Side-chain swaps in an antibody against a RidA family protein

An arginine on a helix of the target, a RidA family protein, meets both chains of the starting antibody Fv. All structures and binding effects here come from computed models of the complex, not from measurement.

Target sequence: MRRTVSTDRAPRPVGQYSQAIVAGGFVFVSGQLGIDPDTGELEDGVARQVERALLNVKAILEAAGSSLDRVVKVTAFLASSELYAEFNEAYSRFFGRDPPARSVAFCSLPRGALVEVEAIALARV

Starting antibody: VH: EVQLVESGAEVKKPGSSVKVSCKASGYTDDMYYIHWVRQAPGQGLEWMGGINVYNGLTYYAQKFQGRVTITADESTSTAYMELSSLRSEDTAVYYCAREPPTRSGILDVWGQGTTVTVSS VL: QSALTQPASVSGSLGQSVTISCTGTSSDVGRLFSVSWYQQHPGKAPNLMIYETKRSSGVSNRFSGSKSGNTASLTISGLQAEDEADYYCSSYAGGGRVVFGGGTKLTVL

This is the structural model for those sequences.
Amino acid sequence: MRRTVSTDRAPRPVGQYSQAIVAGGFVFVSGQLGIDPDTGELEDGVARQVERALLNVKAILEAAGSSLDRVVKVTAFLASSELYAEFNEAYSRFFGRDPPARSVAFCSLPRGALVEVEAIALARV
Amino acid sequence: EVQLVESGAEVKKPGSSVKVSCKASGYTDDMYYIHWVRQAPGQGLEWMGGINVYNGLTYYAQKFQGRVTITADESTSTAYMELSSLRSEDTAVYYCAREPPTRSGILDVWGQGTTVTVSS
Amino acid sequence: QSALTQPASVSGSLGQSVTISCTGTSSDVGRLFSVSWYQQHPGKAPNLMIYETKRSSGVSNRFSGSKSGNTASLTISGLQAEDEADYYCSSYAGGGRVVFGGGTKLTVL
């Protein structure tokens, strides 16, 4: 009924959570920071952190048998409202003509991160 | 090692079209961008446009809007640039260049260029 | 018209240092995080040297990039004959767009 997803192509969890769970025809991807899975380093600046976070989401989705173009909902958390324009610029390059539903919230993030992104995607048929 | 290999030189008449190919070889991720940059004799680099090979989004310089079409074929790892209504001013070397997904606007791998000559 | 201004030429003697500037009109260089430098020898494709302030793989530590305000700079120390080339700056202008400077011809005396 539910399946845990794990991949080395995205940062390993640092607490009691899974990278994603497949259940009910959906893939639920945990919040991803702009951390390079190979170095463990946070990328420099909000644009690069967005790009890396979405690549981490993409890698987790692929490990689940899904893909970035099957995402139906994104929730993004930004460290401040001043980052929104630069976030939106970087984000928009990852989705095509039919982008997913999206929410953006502003809050404190761990490790000095500027952005965190979670996603819900359709599972494979 | 990632390489970009472009199609061969072209000689064209004014008013015709040219289509240049750019094939990626070696290890590559499936999400990256291919840009087209031209250089007329004795001139600088001029950005024409690009494509996100993963989702097909295209970007065009205003100067070339309406004359340039950029496409990609995922199955062959090949991008194409077609320039129509050619004029003598379009005589140039046409480069393709790769932008990786984590380095916006940075062109880290270049093709060797395709010479297009437009003459009567 | 280019939004990035470079000097048309610079020169320096063997073993000396030169700096090539790249000045934006306002917002292009101010986006910064994607300013890069390319070297082009005659008849050859451009080659990425510096992205932001980092050297591309295999590039000598004689090449360095910096930024201050609205100006990015490429500095080449210990000039060698092989450094004689054209140098282009570029920036990311948003919306998938790339902008190049007009280029600078470096002559090594």

Antibody residues carry H: or L: for the heavy or light chain, target residues have no prefix, and numbering is sequential along each chain. Each candidate is compared with the reference, the best design so far.

Is binding to the target enhanced by H:D30P? No, it is predicted to be greatly diminished. The CDR-H1 aspartate forms a salt bridge with K58, despite lying near the like-charged E62. With proline, no reliable pose emerges, perhaps because the swap both removes the charge and constrains the backbone.

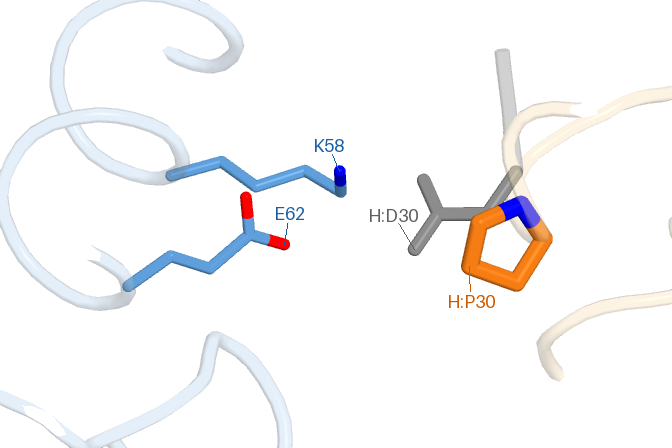
H:D30P beside K58 and E62, with the old side chain gray, the new one orange and target residues blue. Only one of the repeated predictions is pictured each time, with dashes for its possible hydrogen bonds; only those that persist from model to model count as bonds in the text.

How would you describe the impact of H:N55D on binding? Strongly negative, by prediction. This CDR-H2 asparagine hydrogen-bonds to the backbone of R93 and rests against G96, while the aspartate candidate cannot be placed with confidence. An amide can donate a hydrogen bond and a carboxylate cannot, which may explain the loss.

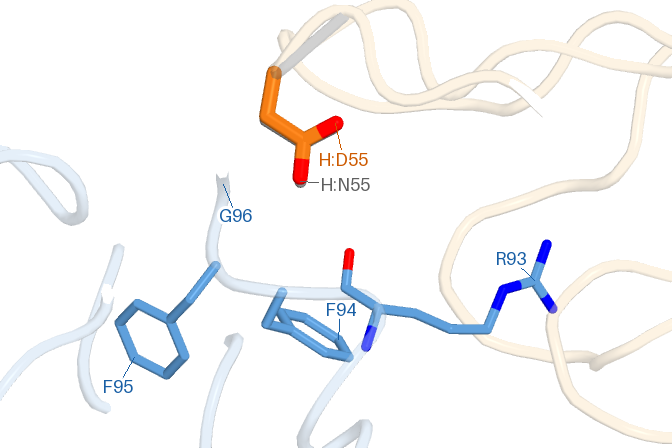
H:N55D laid onto the reference pose, near R93, F94, F95 and G96.

Would L:F33E disrupt binding? Yes, severe disruption is predicted. The CDR-L1 phenylalanine only grazes E86, and glutamate leaves the binding pose uncertain. With so little contact to lose, repulsion from E86 is a plausible cause.

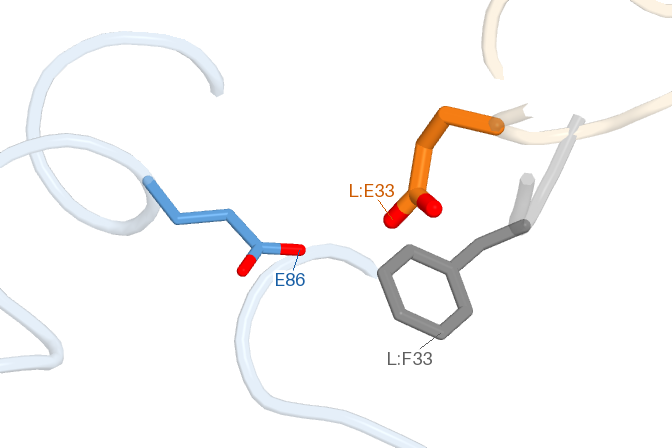
L:F33E laid onto the reference pose, beside E86.

Can you tell me whether H:S104M improves or worsens binding? It worsens predicted binding considerably. The CDR-H3 serine hydrogen-bonds to E51. Methionine gives no dependable pose, probably because it lacks the hydroxyl and needs more room.

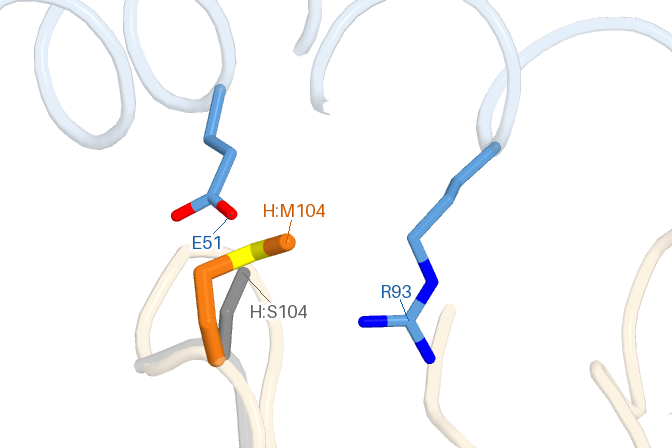
H:S104M laid onto the reference pose, near E51 and R93.

Is H:S104G worth making? Probably not, as binding is predicted to fall steeply and the pose is again unsettled. Glycine cannot crowd the site, so bulk alone does not explain both results. The common loss is the hydroxyl that bonds to E51, though glycine may also loosen the loop.

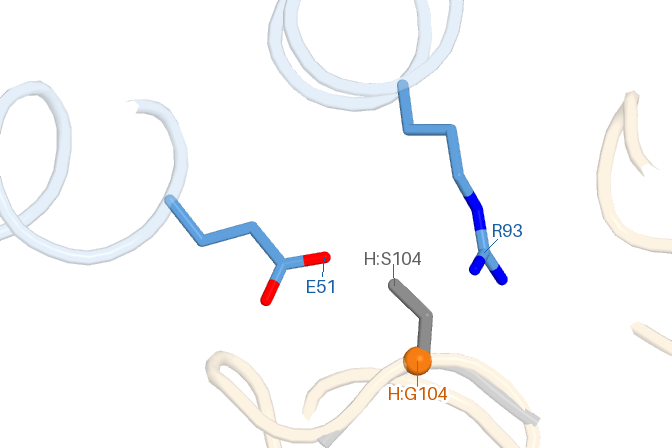
H:S104G laid onto the reference pose, near E51 and R93.

Where does L:F33R belong: stronger binder, weaker binder or no change? A much stronger binder, by prediction, and it becomes the reference. Where phenylalanine brushed E86, arginine makes a salt bridge with E89. Together with the glutamate result, this suggests that the acidic patch favors a positive partner.

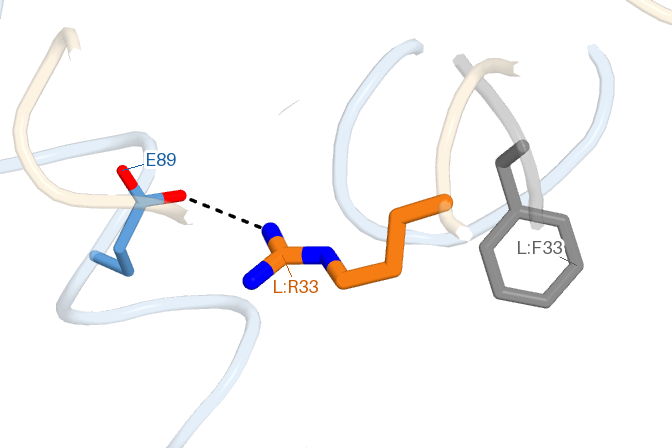
L:F33R beside E89, with the earlier binder laid onto the new pose.

Does H:M31R enhance binding? No, predicted binding is sharply diminished. The CDR-H1 methionine nestles against K58 and F94, and the arginine candidate finds no convincing pose. A positive charge probably sits poorly beside the lysine, in a spot suited to nonpolar packing.

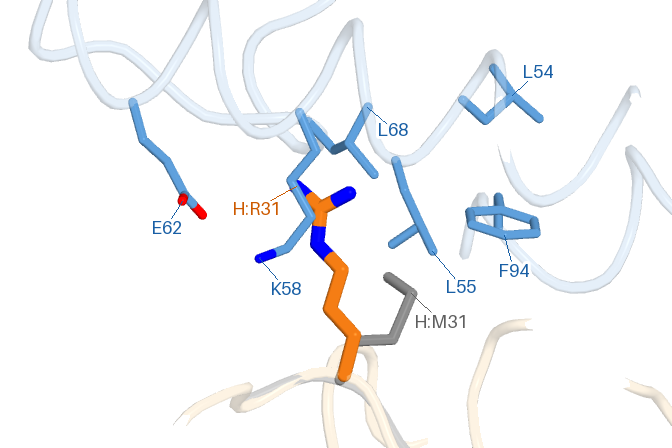
H:M31R laid onto the reference pose, among residues including L55, K58 and F94.

What is the impact of H:S104R on binding? Very negative, according to the model. Serine's bond to E51 gives way to an uncertain pose, even though arginine could in principle pair with glutamate. Alongside methionine and glycine, this points to a need for a small hydrogen-bonding side chain.

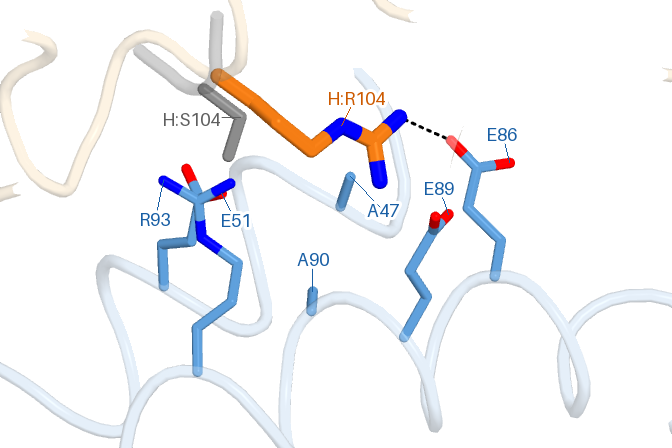
H:S104R with nearby residues including E51, E86, E89 and R93.

Would H:T102V disrupt binding? No, it enhances predicted binding, and the swap joins L:F33R in the reference. The CDR-H3 threonine only skims R48, E51, R52 and L55. Valine packs against E43, R48, E51 and R52, and its backbone hydrogen-bonds to E51. A methyl in place of the hydroxyl may suit the carbon stems of these charged residues.

Elsewhere, H:N55 gains a bond to the F94 backbone, H:L57 meets R93 and H:R103 pairs with E43, while L:Y92 loses its hold on E89.

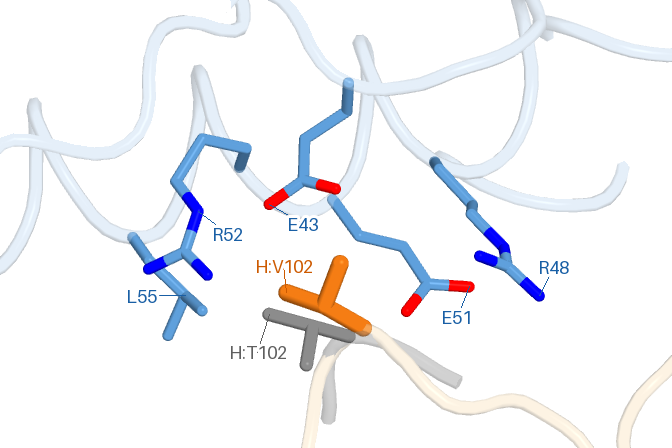
H:T102V among E43, R48, E51, R52 and L55.

Does H:E99Q improve or worsen binding? It is predicted to worsen it greatly. This CDR-H3 glutamate forms a salt bridge with R93, the arginine that both chains meet. Glutamine is similar in size yet yields no trustworthy pose, so the charge appears to be what matters.

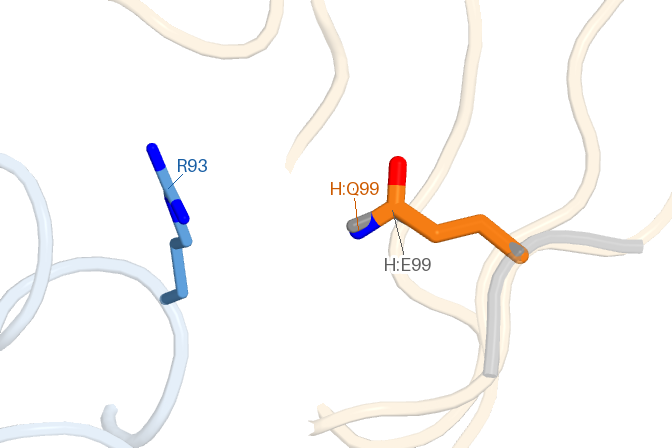
H:E99Q beside R93.

Is H:Y59Q worth considering? Probably, yes. A gain in binding is predicted, and the swap is carried into the reference. The CDR-H2 tyrosine lightly touches S92 and R93, whereas glutamine keeps no steady target contact. H:L57 gains packing against F95, but H:V102 stops packing against E51, and H:E99 comes close to that like-charged residue. These mixed changes do not clearly explain the gain.

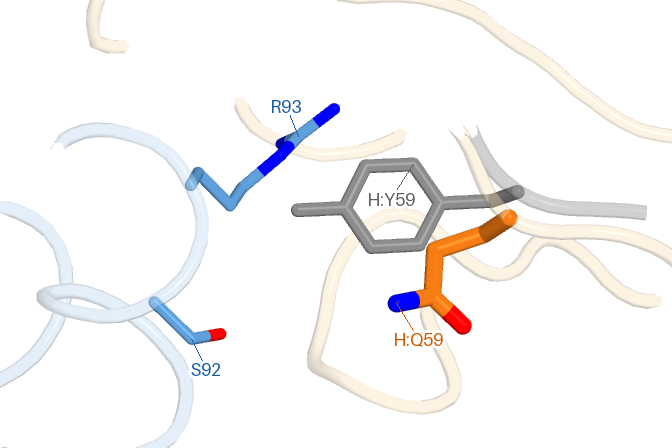
H:Y59Q near S92 and R93.

Does H:M31N give a stronger binder, a weaker binder or no change? A weaker binder is predicted. Asparagine lies against L55, giving up methionine's contacts with K58 and F94. H:Y33 gains a hydrogen bond to E51, H:Y54 bonds to the L68 backbone and H:V102 packs against E51 again, but these apparently do not compensate. As with arginine here, lost nonpolar packing is a likely cost.

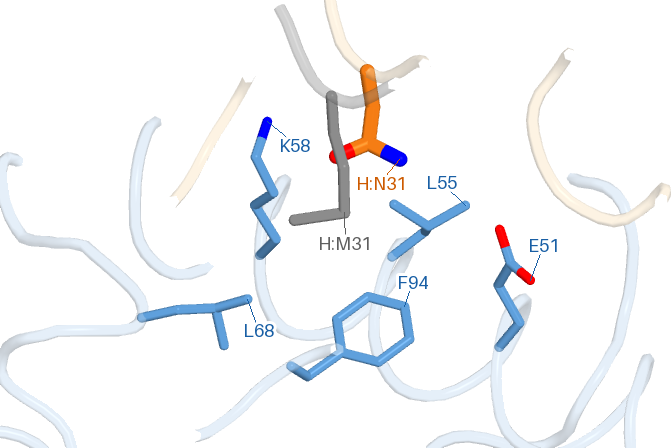
H:M31N among E51, L55, K58, L68 and F94.

Is binding enhanced by H:I106D? No, it is expected to be diminished. The CDR-H3 isoleucine hardly reaches R48, while aspartate forms a salt bridge with it. H:P101 also gains contact with L55, and H:E99 is no longer close to E51. However, H:N55 loses its bond to the F94 backbone and H:L57 leaves F95. Those CDR-H2 losses may outweigh a bridge to an arginine already paired with L:E52.

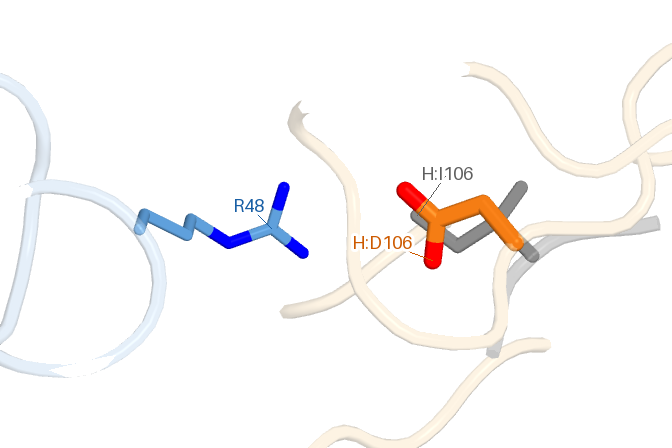
H:I106D beside R48.

How would you describe the effect of L:S34R? Negative for predicted binding. The CDR-L1 serine has no lasting target contact, and arginine adds a salt bridge with E51. H:P101 meets L55, H:S104 bonds to R93, L:Y92 bonds to E89, and H:E99 no longer sits near E51. Yet the same CDR-H2 contacts with F94 and F95 disappear, suggesting again that a new charge pair costs fit elsewhere.

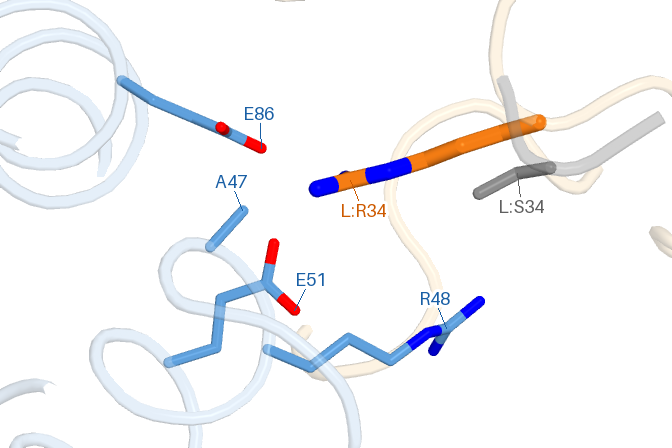
L:S34R near A47, R48, E51 and E86.

Which design ranks best overall? The one carrying L:F33R, H:T102V and H:Y59Q, which has a confidently modelled interface and is predicted to bind far better than the start.

Final antibody: VH: EVQLVESGAEVKKPGSSVKVSCKASGYTDDMYYIHWVRQAPGQGLEWMGGINVYNGLTQYAQKFQGRVTITADESTSTAYMELSSLRSEDTAVYYCAREPPVRSGILDVWGQGTTVTVSS VL: QSALTQPASVSGSLGQSVTISCTGTSSDVGRLRSVSWYQQHPGKAPNLMIYETKRSSGVSNRFSGSKSGNTASLTISGLQAEDEADYYCSSYAGGGRVVFGGGTKLTVL

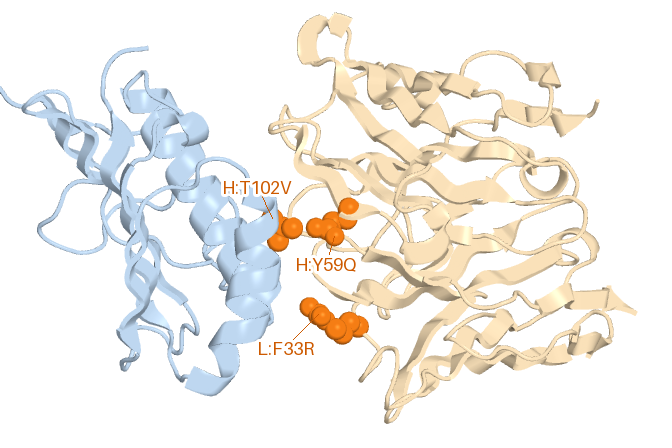
The whole final complex, with the target pale blue, the binder pale orange and the side chains changed from the start as orange spheres.

What does this target want from a binder? The predictions favor surrounding R93, with an acid at H:99, tyrosine packing from H:Y33, a hydrogen bond from L:Y92, and amides at H:52 and H:55 for its backbone. They also favor arginine at L:33 facing E86 and E89, and aspartate at H:30 facing K58, while the untested L:E52 pairs with R48.

Nonpolar packing comes from methionine at H:31, leucine at H:57 and valine at H:102. Serine is preferred at H:104 for E51, and glutamine over tyrosine at H:59. The predictions disfavor acids at L:33 or H:55, polar replacements at H:31, and extra salt bridges that come with a looser CDR-H2 hold on F94 and F95.